The surface to be covered has two neighbouring parts: a helical face rich in alanine, and a set of strands carrying valine, proline and an exposed tryptophan, with short loops alongside. It belongs to a DUF3168 domain-containing protein from Burkholderiales, and the binder is an antibody Fv. Every structure here is computed, and so is every verdict on whether a change helps, harms or preserves binding; nothing is measured.

Target: MTLIESLQAVLQPLATGGSWYQVNTTEPAVTPYIVFARIPSPANVTLLGPSNLQNTRLQIDAYSRSVQELIALGDSIEAAMAAAGFTNVPLTQRDMYEPDTKLHRTSYEYSVWSTN

Starting antibody: VH: QVQLVQSGGEVKKPGASVKVSCKASGYIFLLYAISWVRQAPGQGLEWMGWILPIQGYTNYEQKFQGRVTMTTDTSTGTAYMELRSLTSDDTAVYYCARRYVEDGKPTARAVLGVWGQGTTVTVSS VL: DIQLTQSPDSLAVSLGERATINCKSSQSLFLKAFNKNALAWYQQKPGQPPKLLIYWASTRASGVPDRFSGSGSGTDFTLTISSLQAEDVAVYYCQQAYGSTATFGGGTKVDIK

Here is the predicted structure of the unmutated complex.
């Protein structure tokens, strides 16, 4: 099972609108929903560990029309990532509002580590 | 085989600090969280926090926030727990423990499968 | 903060009989992502570190005898020793492993009657 497949499996049940790699293509989008994607990584620590150790930096975005629902979804994401079978570290969290869709968004960044 | 070997027992005075070491072997040290758990004489288990050696990410129990520092030395595969401003209430056996792992199956980070032998810290005037 | 309450505090059971230990959580331990409850059980004998028995509320860790079983969901959980053996005299702890924190229950001492 790939990392992306593992993330999909972990995140999908957390939100009524499901989880989507890169973009939610449904119209109209069912809220709440999650979008996740790989983003550019900062410095790699492979010089300090095994040569087959890989880092993937992830952005996980939660969307909802309700701030209260979004906070509860964020707690669910944290709990799921803490129990996932892949090593991961939460990095940052940012709250935003999307005026075009009128959705609240919380963006989470994770560092994910695995061996080839 | 996975092993966690801890430093020897210590006697401290109130107000001092203690730093307990936990030498890990038999696995990729960077990938698995190490928790610290203490047990006062005749008492139950008390979780203090965990550290994930990769990037040094920590999560401390609220009671210890501000008094505990968990660190690692990745070159030696050693985890450390430092507890400051000791009182007699900190007299306990301190354990390190690694996250339980079973053949790629998901487990919660705080589930503890491998335990060190324990380090007795006695705080007395 | 998640609090765990174990009952009873101590239990005396005849050899070969069933021992039942309860653990109650102040909030649900159910993780939707895994369709499982984040509760573990540990055994601790005098002078030894704890030993993991059960995780995900009902899954036995490797090498744990079949007489140990876990059950329950949400907030109410049970450890059962179906036929108590002499080597099972110990203190048993439940532990929540929900999210990024952990909490242990107060422990249940199991003795032979």
């Amino acid at each position: 099972m790939t990392l992306i497949e593992s993330l999909q499996a972990v995140l999908q049940p957390l939100a009524t609108g499901g989880s989507w790699y890169q973009v939610n293509t449904t119209e109209p989008a069912v809220t709440p929903y999650i979008v996740f994607a790989r983003i550019p990584s900062p410095a790699n620590v492979t010089l300090l560990g095994p040569s087959n150790l890989q880092n993937t930096r992830l952005q996980i975005d939660a969307y909802s029309r309700s701030v209260q629902e979004l906070i509860a979804l964020g707690d669910s994401i944290e709990a799921a990532m803490a129990a996932a079978g892949f090593t991961n570290v939460p990095l940052t969290q940012r709250d935003m509002y999307e005026p075009d869709t009128k959705l609240h968004r919380t963006s989470y960044e994770y560092s994910v580590w695995s061996t080839n | 085989q996975v092993q966690l070997v801890q430093s020897g027992g210590e006697v401290k005075k109130p107000g001092a600090s203690v730093k307990v070491s936990c030498k890990a072997s038999g696995y990729i040290f960077l990938l698995y969280a190490i928790s610290w758990v203490r047990q006062a004489p005749g008492q139950g288990l008390e979780w203090m926090g965990w550290i994930l050696p990769i990037q040094g990410y920590t999560n401390y129990e609220q009671k210890f926030q501000g008094r505990v520092t968990m660190t690692t030395d990745t070159s030696t595969g050693t985890a450390y727990m430092e507890l400051r401003s000791l009182t007699s209430d900190d007299t306990a056996v301190y354990y390190c423990a690694r996250r339980y792992v079973e053949d790629g199956k998901p487990t919660a980070r705080a589930v503890l499968g491998v335990w060190g032998q324990g380090t007795t810290v006695t705080v007395s005037s | 903060d998640i609090q765990l309450t174990q009952s009873p505090d101590s239990l005396a059971v005849s050899l070969g009989e069933r021992a039942t230990i309860n653990c109650k959580s102040s909030q649900s331990l159910f993780l939707k992502a895994f369709n499982k409850n984040a509760l573990a059980w540990y055994q601790q004998k005098p002078g030894q570190p704890p030993k993991l028995l059960i995780y995900w509320a009902s899954t036995r860790a490797s090498g744990v005898p079949d007489r140990f079983s876990g059950s329950g969901s949400g907030t109410d959980f049970t450890l059962t020793i179906s036929s108590l053996q002499a080597e099972d005299v110990a203190v048993y702890y439940c532990q929540q492993a929900y999210g990024s924190t952990a909490t242990f229950g107060g422990g249940t001492k199991v003795d032979i009657k």

Numbering runs sequentially along each chain. Antibody residues are marked heavy or light, and all others are the target's.

In the starting design, our current lead, the light chain's CDR-L1 lies on the helices at Val10, Ala79, Ala80 and Ala83. The heavy chain's CDR-H1 reaches Pro50, Leu53 and Thr87, its CDR-H2 covers the strands at Val89, Pro90 and Trp113, and its CDR-H3 sits around Ala82, Ala84 and Asn88.

Is the mutant heavy p.Ala108Gly + light p.Thr59Asn likely to gain or lose affinity? Likely neither, so the lead stays. Heavy 108, in CDR-H3, only grazes Ala82 and Ala83 with or without its methyl group. Light 59, in CDR-L2, has no lasting contact with the target in either form.

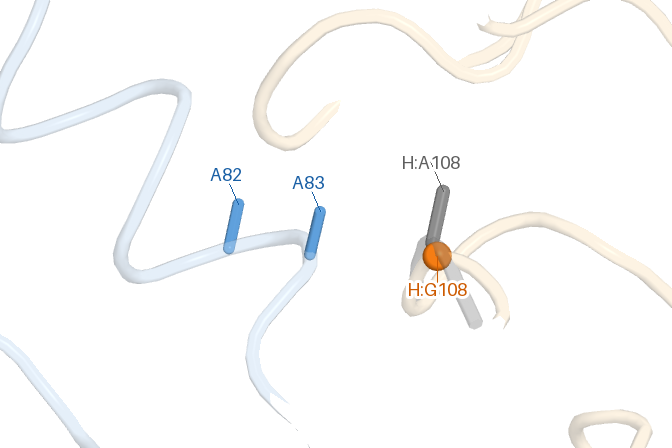
Heavy p.Ala108Gly beside Ala82 and Ala83, with the old side chain gray, the new one orange and target residues blue. In every panel, a dashed line is a polar contact in that particular model; the text goes by what most predictions agree on, which may be fewer bonds.

Does heavy p.Tyr57Leu + light p.Phe34Val raise predicted binding? It doesn't; it lowers it. Heavy Tyr57 covers Val89 and Pro90, while leucine reaches only Val89. Light Phe34 spreads over Val10, Ala80, Ala83 and Ala84, while valine merely brushes Ala80 and Ala83. Light Ala33 also leaves Val10. New contacts elsewhere, including light Trp56 on Ala83, apparently cannot make up for losing two broad rings.

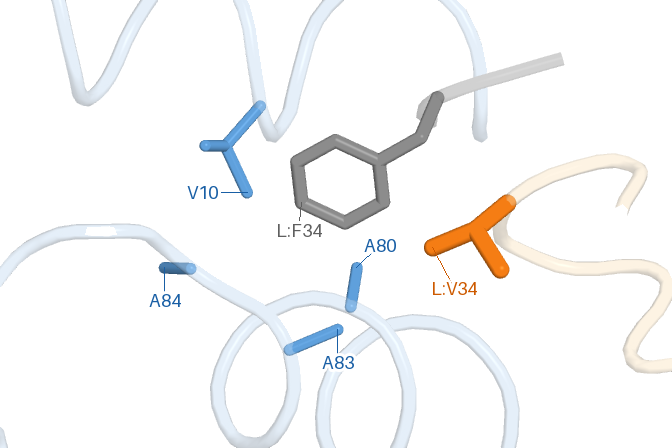
Light p.Phe34Val with Val10, Ala80, Ala83 and Ala84.

Does heavy p.Ala108Gly + p.Arg109His show enhanced predicted affinity over the current lead? Yes, and it becomes the lead. In CDR-H3, histidine keeps the arginine's packing and backbone hydrogen bond with Ala82 but gives up its bonds to Asn88. Heavy Gly108 forms a backbone hydrogen bond with Ala83, and heavy Gln55 gains packing on Val89. The glycine brought no gain in its earlier pairing, so the histidine, or the two together, may let the loop settle better.

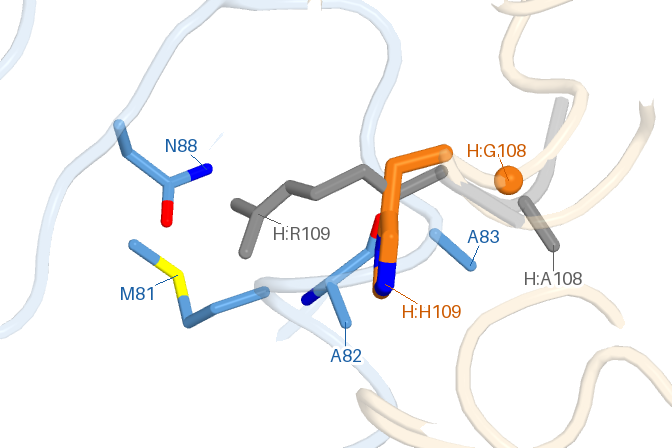
Heavy p.Ala108Gly + p.Arg109His with Ala82, Ala83 and Asn88.

Should we expect heavy p.Tyr32Asn + p.Thr107Ser to gain or lose affinity? Likely to gain, and this mutant takes over as lead. Heavy 32, in CDR-H1, has no stable target contact before or after. Heavy Ser107 skims Ala84 and Gly85 as well as the Ala83 that threonine brushed. Heavy Arg99 trades its hydrogen bond to the Ala84 backbone for bonds to the Gly85 backbone and Thr87, while heavy Leu52 leaves Val89 and heavy Pro106 leaves Ala84. The benefit may be indirect, through better seating of that arginine, and neither change can claim it alone.

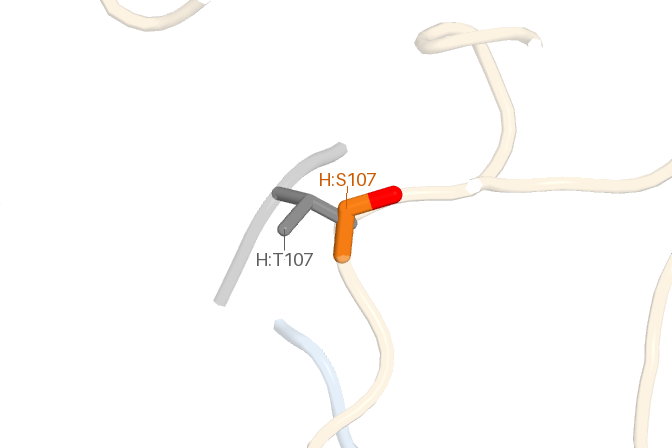
Heavy p.Thr107Ser, with no target residue near enough to be drawn.

Is light p.Lys32Leu + p.Phe34Val predicted to raise binding? No, it lowers it sharply. Light Leu32 packs against Leu14, which lysine barely reached, but light Val34 loses the phenylalanine's whole patch, and heavy Arg99 lets go of Thr87. Both mutants with this valine fall back, which suggests that a face of small alanines needs a large side chain to cover it.

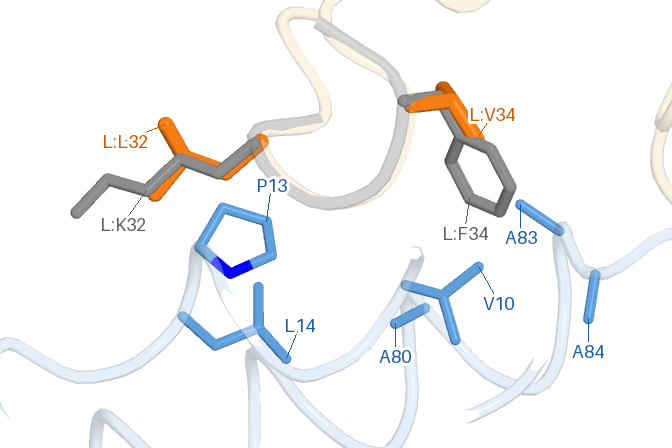
Light p.Lys32Leu + p.Phe34Val with Val10, Leu14, Ala80, Ala83 and Ala84.

Is modelled affinity enhanced in heavy p.Leu52Phe + p.Tyr57His? No, it is greatly diminished. In CDR-H2, heavy Phe52 keeps leucine's contact with Thr87 and adds Val89, and heavy His57 still lies on Val89 and Pro90. The contacts do not explain the drop, though crowding at 52 or a smaller, more polar ring at 57 could contribute.

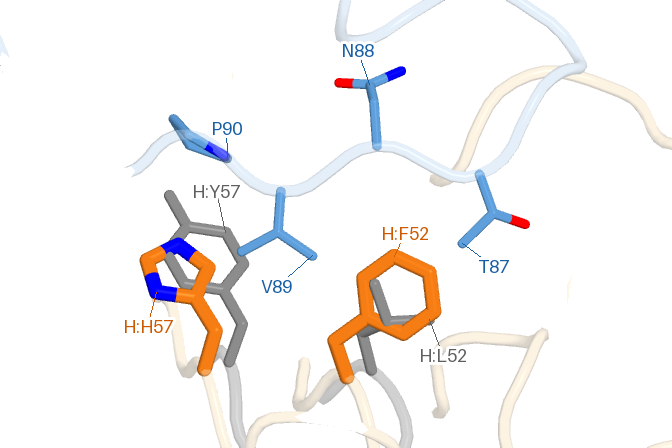
Heavy p.Leu52Phe + p.Tyr57His with Thr87, Val89 and Pro90.

Which way is affinity likely to move with heavy p.Gln55Glu + light p.Ala33Val? Down, and a long way. Glutamate keeps glutamine's packing on Val89 and Trp113 and its hydrogen bonds to Ser111 and Trp113, but puts a charge on a largely nonpolar patch. Light Val33 adds Pro13 to alanine's Val10 and Ala80, yet light Phe34 loses those two residues and heavy Leu31 loses its packing on Thr87. The extra bulk may be displacing a more useful neighbour.

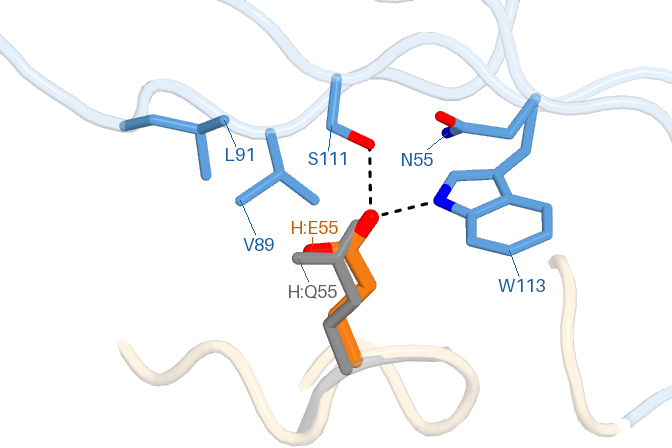
Heavy p.Gln55Glu with Val89, Ser111 and Trp113.

Do the predictions have heavy p.Ile54Val + p.Arg99Lys raising binding? They don't; it falls. Valine still meets Trp113, as isoleucine does. Lysine, however, only grazes Thr87 and makes neither of the arginine's hydrogen bonds. Arginine's forked tip can serve both Gly85 and Thr87, so its loss is the more visible explanation.

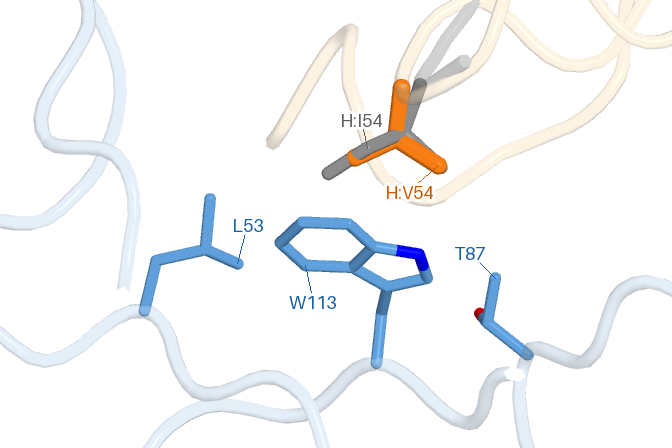
Heavy p.Ile54Val with Leu53, Thr87 and Trp113.

Does heavy p.Ser107Arg + light p.Phe34Tyr improve on the lead's predicted affinity? No, affinity is diminished. Tyrosine keeps phenylalanine's packing and adds hydrogen bonds to the backbones of Ala80 and Ala84. But heavy Arg107 brushes only Ala83, and heavy Arg99 loses its bond to Gly85. The long side chain may disturb CDR-H3, or the hydroxyl's new bonds may not repay the cost of stripping away its water.

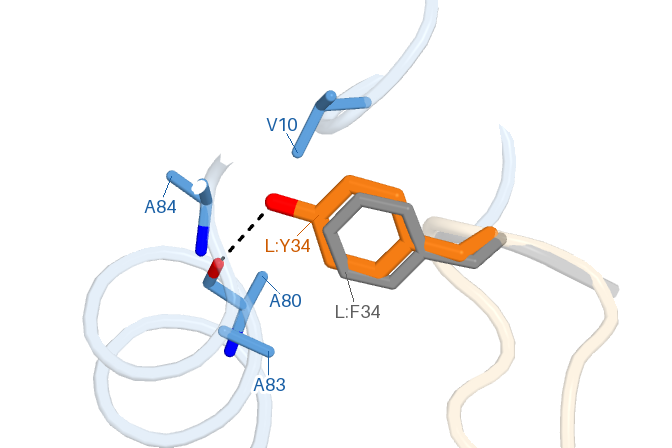
Light p.Phe34Tyr with Val10, Ala80, Ala83 and Ala84.

Is heavy p.Leu52Lys + p.Gly108Glu likely to gain or lose affinity? Likely to lose. Lysine exchanges leucine's packing on Thr87 for a hydrogen bond to the Asn88 backbone. Glutamate presses on Ala83, where the lead's glycine just skims Ala82, Ala83 and Ala84. Neither new charge finds an opposite charge on the target, which probably makes both costly to bury.

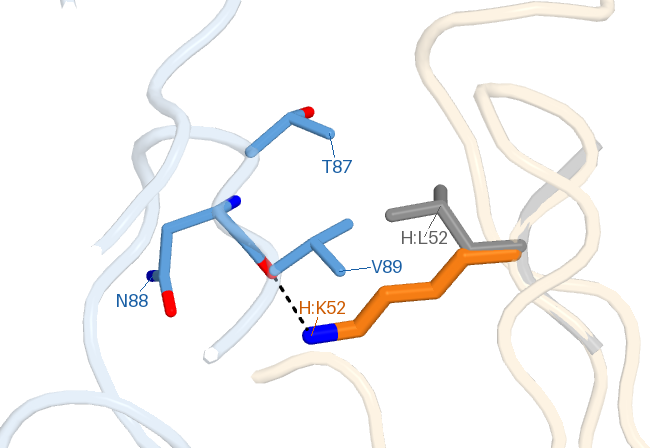
Heavy p.Leu52Lys with Thr87, Asn88 and Val89.

Does heavy p.Gly108Gln + light p.Leu31Ala raise computed binding? It doesn't; it lowers it steeply. Glutamine packs on Ala83 as glutamate did, while shortening light Leu31 removes its contact with Ala79. That lost hydrophobic cover may matter, and so may crowding at heavy 108, where a long side chain now accompanies a loss even without a charge.

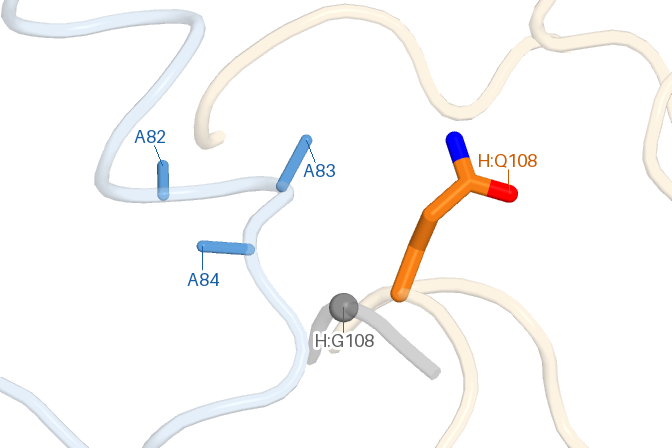
Heavy p.Gly108Gln with Ala82, Ala83 and Ala84.

Does heavy p.Leu52Ile + light p.Ala33Leu show enhanced affinity in the model? No, it is much diminished. Isoleucine shifts the heavy 52 contact from Thr87 to Val89. Light Leu33 holds Val10 and reaches Pro13 but leaves Ala80, and light Phe34 loses Val10, Ala80 and Ala84. As with valine, a larger residue at light 33 seems to pry the neighbouring ring off the helices.

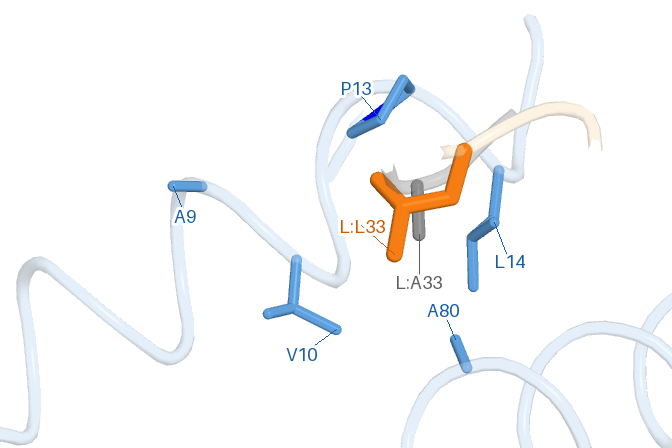
Light p.Ala33Leu with Val10, Pro13 and Ala80.

Would heavy p.His109Tyr + light p.Ser100Asn be expected to gain or lose affinity? Neither; affinity probably holds, and the lead is unchanged. Like histidine, tyrosine packs on Ala82 and hydrogen-bonds to its backbone, and it adds a bond to the Asn88 backbone. Light 100, in CDR-L3, stays peripheral, brushing Glu78 now as well as Ala82. Either ring seems acceptable at heavy 109, with no evident reward for reaching Asn88.

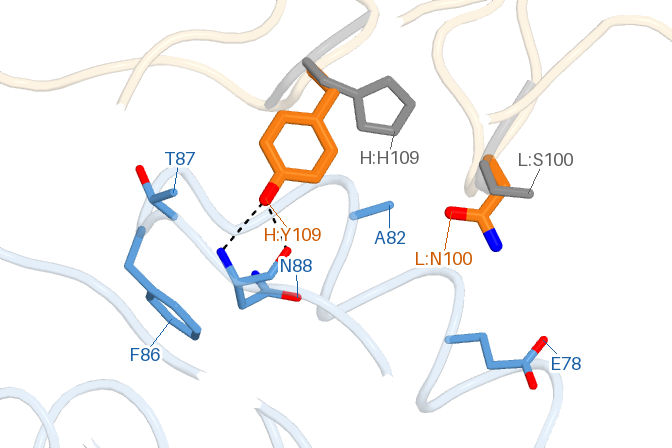
Heavy p.His109Tyr + light p.Ser100Asn with Glu78, Ala82 and Asn88.

Does heavy p.Leu30Arg + p.Tyr57Asn raise predicted binding? No, it cuts it severely. In CDR-H1, arginine bonds to the Leu48 backbone where leucine only skirted Leu48, Gly49 and Leu53. Heavy Asn57 keeps Val89 but loses Pro90, and heavy His109 stops packing on Ala82. Aromatic rings stack well on proline, so tyrosine may again be missed.

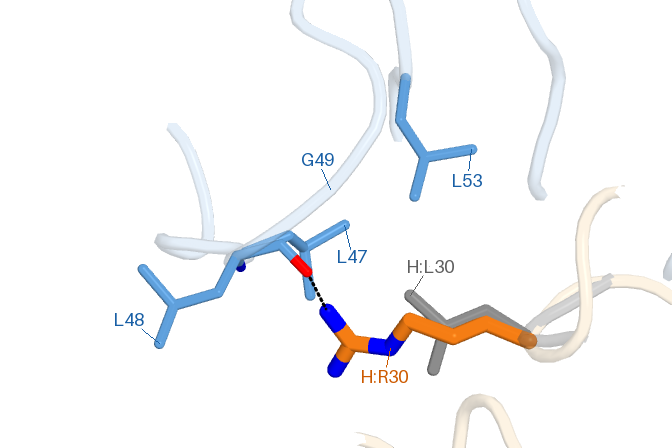
Heavy p.Leu30Arg with Leu48, Gly49 and Leu53.

Is predicted affinity enhanced over the lead in heavy p.Leu52Pro + p.Arg99Leu? No, it is far lower. The complex cannot be modelled with confidence, so we cannot read new contacts. Both original residues engage Thr87; leucine cannot supply the arginine's side-chain hydrogen bonds, and proline may distort CDR-H2.

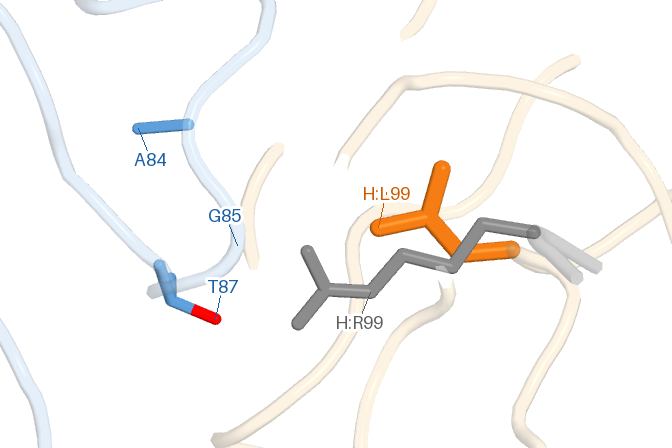
Heavy p.Arg99Leu with Ala84, Gly85 and Thr87.

Is a gain or a loss likely from heavy p.Leu52Gln + light p.Leu31Ile? A loss. Glutamine, like lysine, abandons packing on Thr87 for a bond to the Asn88 backbone. Light Ile31 only glances off Ala79, Ala80 and Ala83, where leucine rests firmly on Ala79. Light Trp56 picks up Ala83, but leucine's shape appears the better fit at one or both sites.

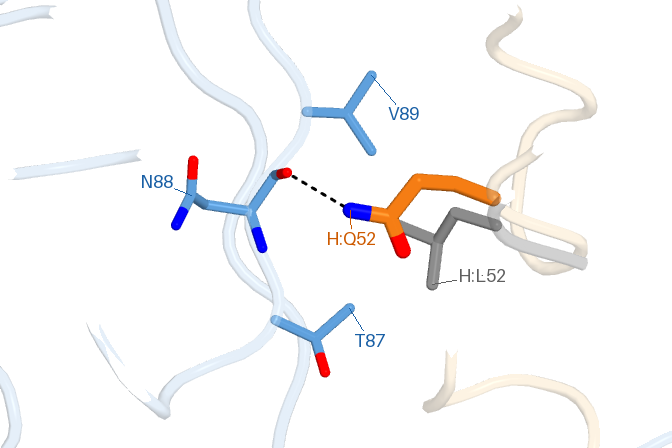
Heavy p.Leu52Gln with Thr87, Asn88 and Val89.

Does heavy p.Gln55Ala + p.His109Pro raise modelled binding? It doesn't; it lowers it. Alanine still touches Trp113 but loses Val89 and both hydrogen bonds. Proline, which has no backbone NH, gives up the hold on Ala82 and just grazes Ala83. Heavy Arg99 also loses its bonds to Gly85 and Thr87, so the cost is plausibly spread across both loops.

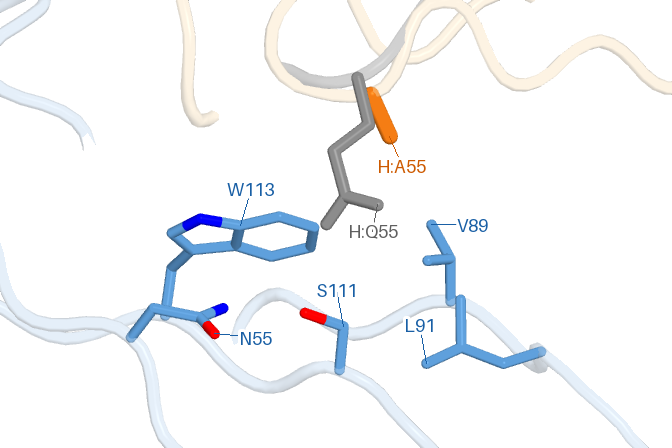
Heavy p.Gln55Ala with Val89, Ser111 and Trp113.

The best design overall is therefore heavy p.Tyr32Asn + p.Thr107Ser + p.Ala108Gly + p.Arg109His, with the light chain untouched. It is predicted to bind far better than the start, and its interface is modelled with confidence.

Final antibody: VH: QVQLVQSGGEVKKPGASVKVSCKASGYIFLLNAISWVRQAPGQGLEWMGWILPIQGYTNYEQKFQGRVTMTTDTSTGTAYMELRSLTSDDTAVYYCARRYVEDGKPSGHAVLGVWGQGTTVTVSS VL: DIQLTQSPDSLAVSLGERATINCKSSQSLFLKAFNKNALAWYQQKPGQPPKLLIYWASTRASGVPDRFSGSGSGTDFTLTISSLQAEDVAVYYCQQAYGSTATFGGGTKVDIK

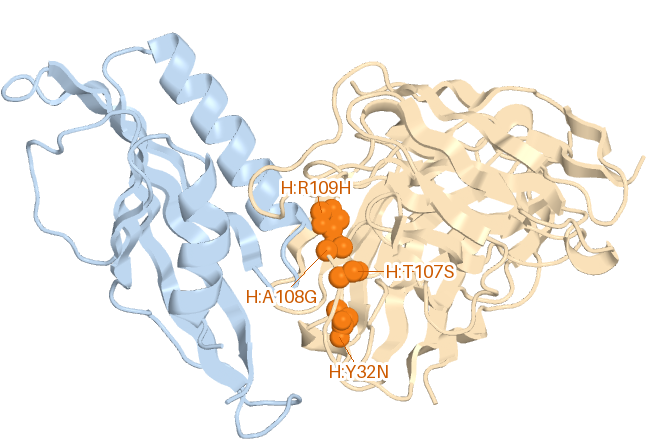
The whole final complex, with the target pale blue, the antibody pale orange and side chains that differ from the start as orange spheres.

What does this target want, then? Since the changes come in pairs, preferences at single positions remain inferences. On the helices, the predictions favor broad nonpolar cover: light Phe34 across Val10, Ala80, Ala83 and Ala84, a small light Ala33 that leaves it room, and light Leu31 beside light Tyr98 on Ala79. On the strands, they favor heavy Tyr57 over Val89 and Pro90, heavy Ile54 against Trp113, and a neutral heavy Gln55 bonding to Ser111 and Trp113. Heavy Ile28 on Pro50 and heavy Leu31 on Leu53 and Thr87 persist but go untested.

In between, they favor heavy Leu52 on Thr87, heavy Arg99 bonding to Gly85 and Thr87, small residues at heavy 107 and 108, and histidine or tyrosine at heavy 109 against Ala82. They count against shrinking the aromatic residues, adding bulk at light 33 or heavy 108, burying unpartnered charges, putting proline at heavy 52 or 109, and trading good packing for an extra hydrogen bond.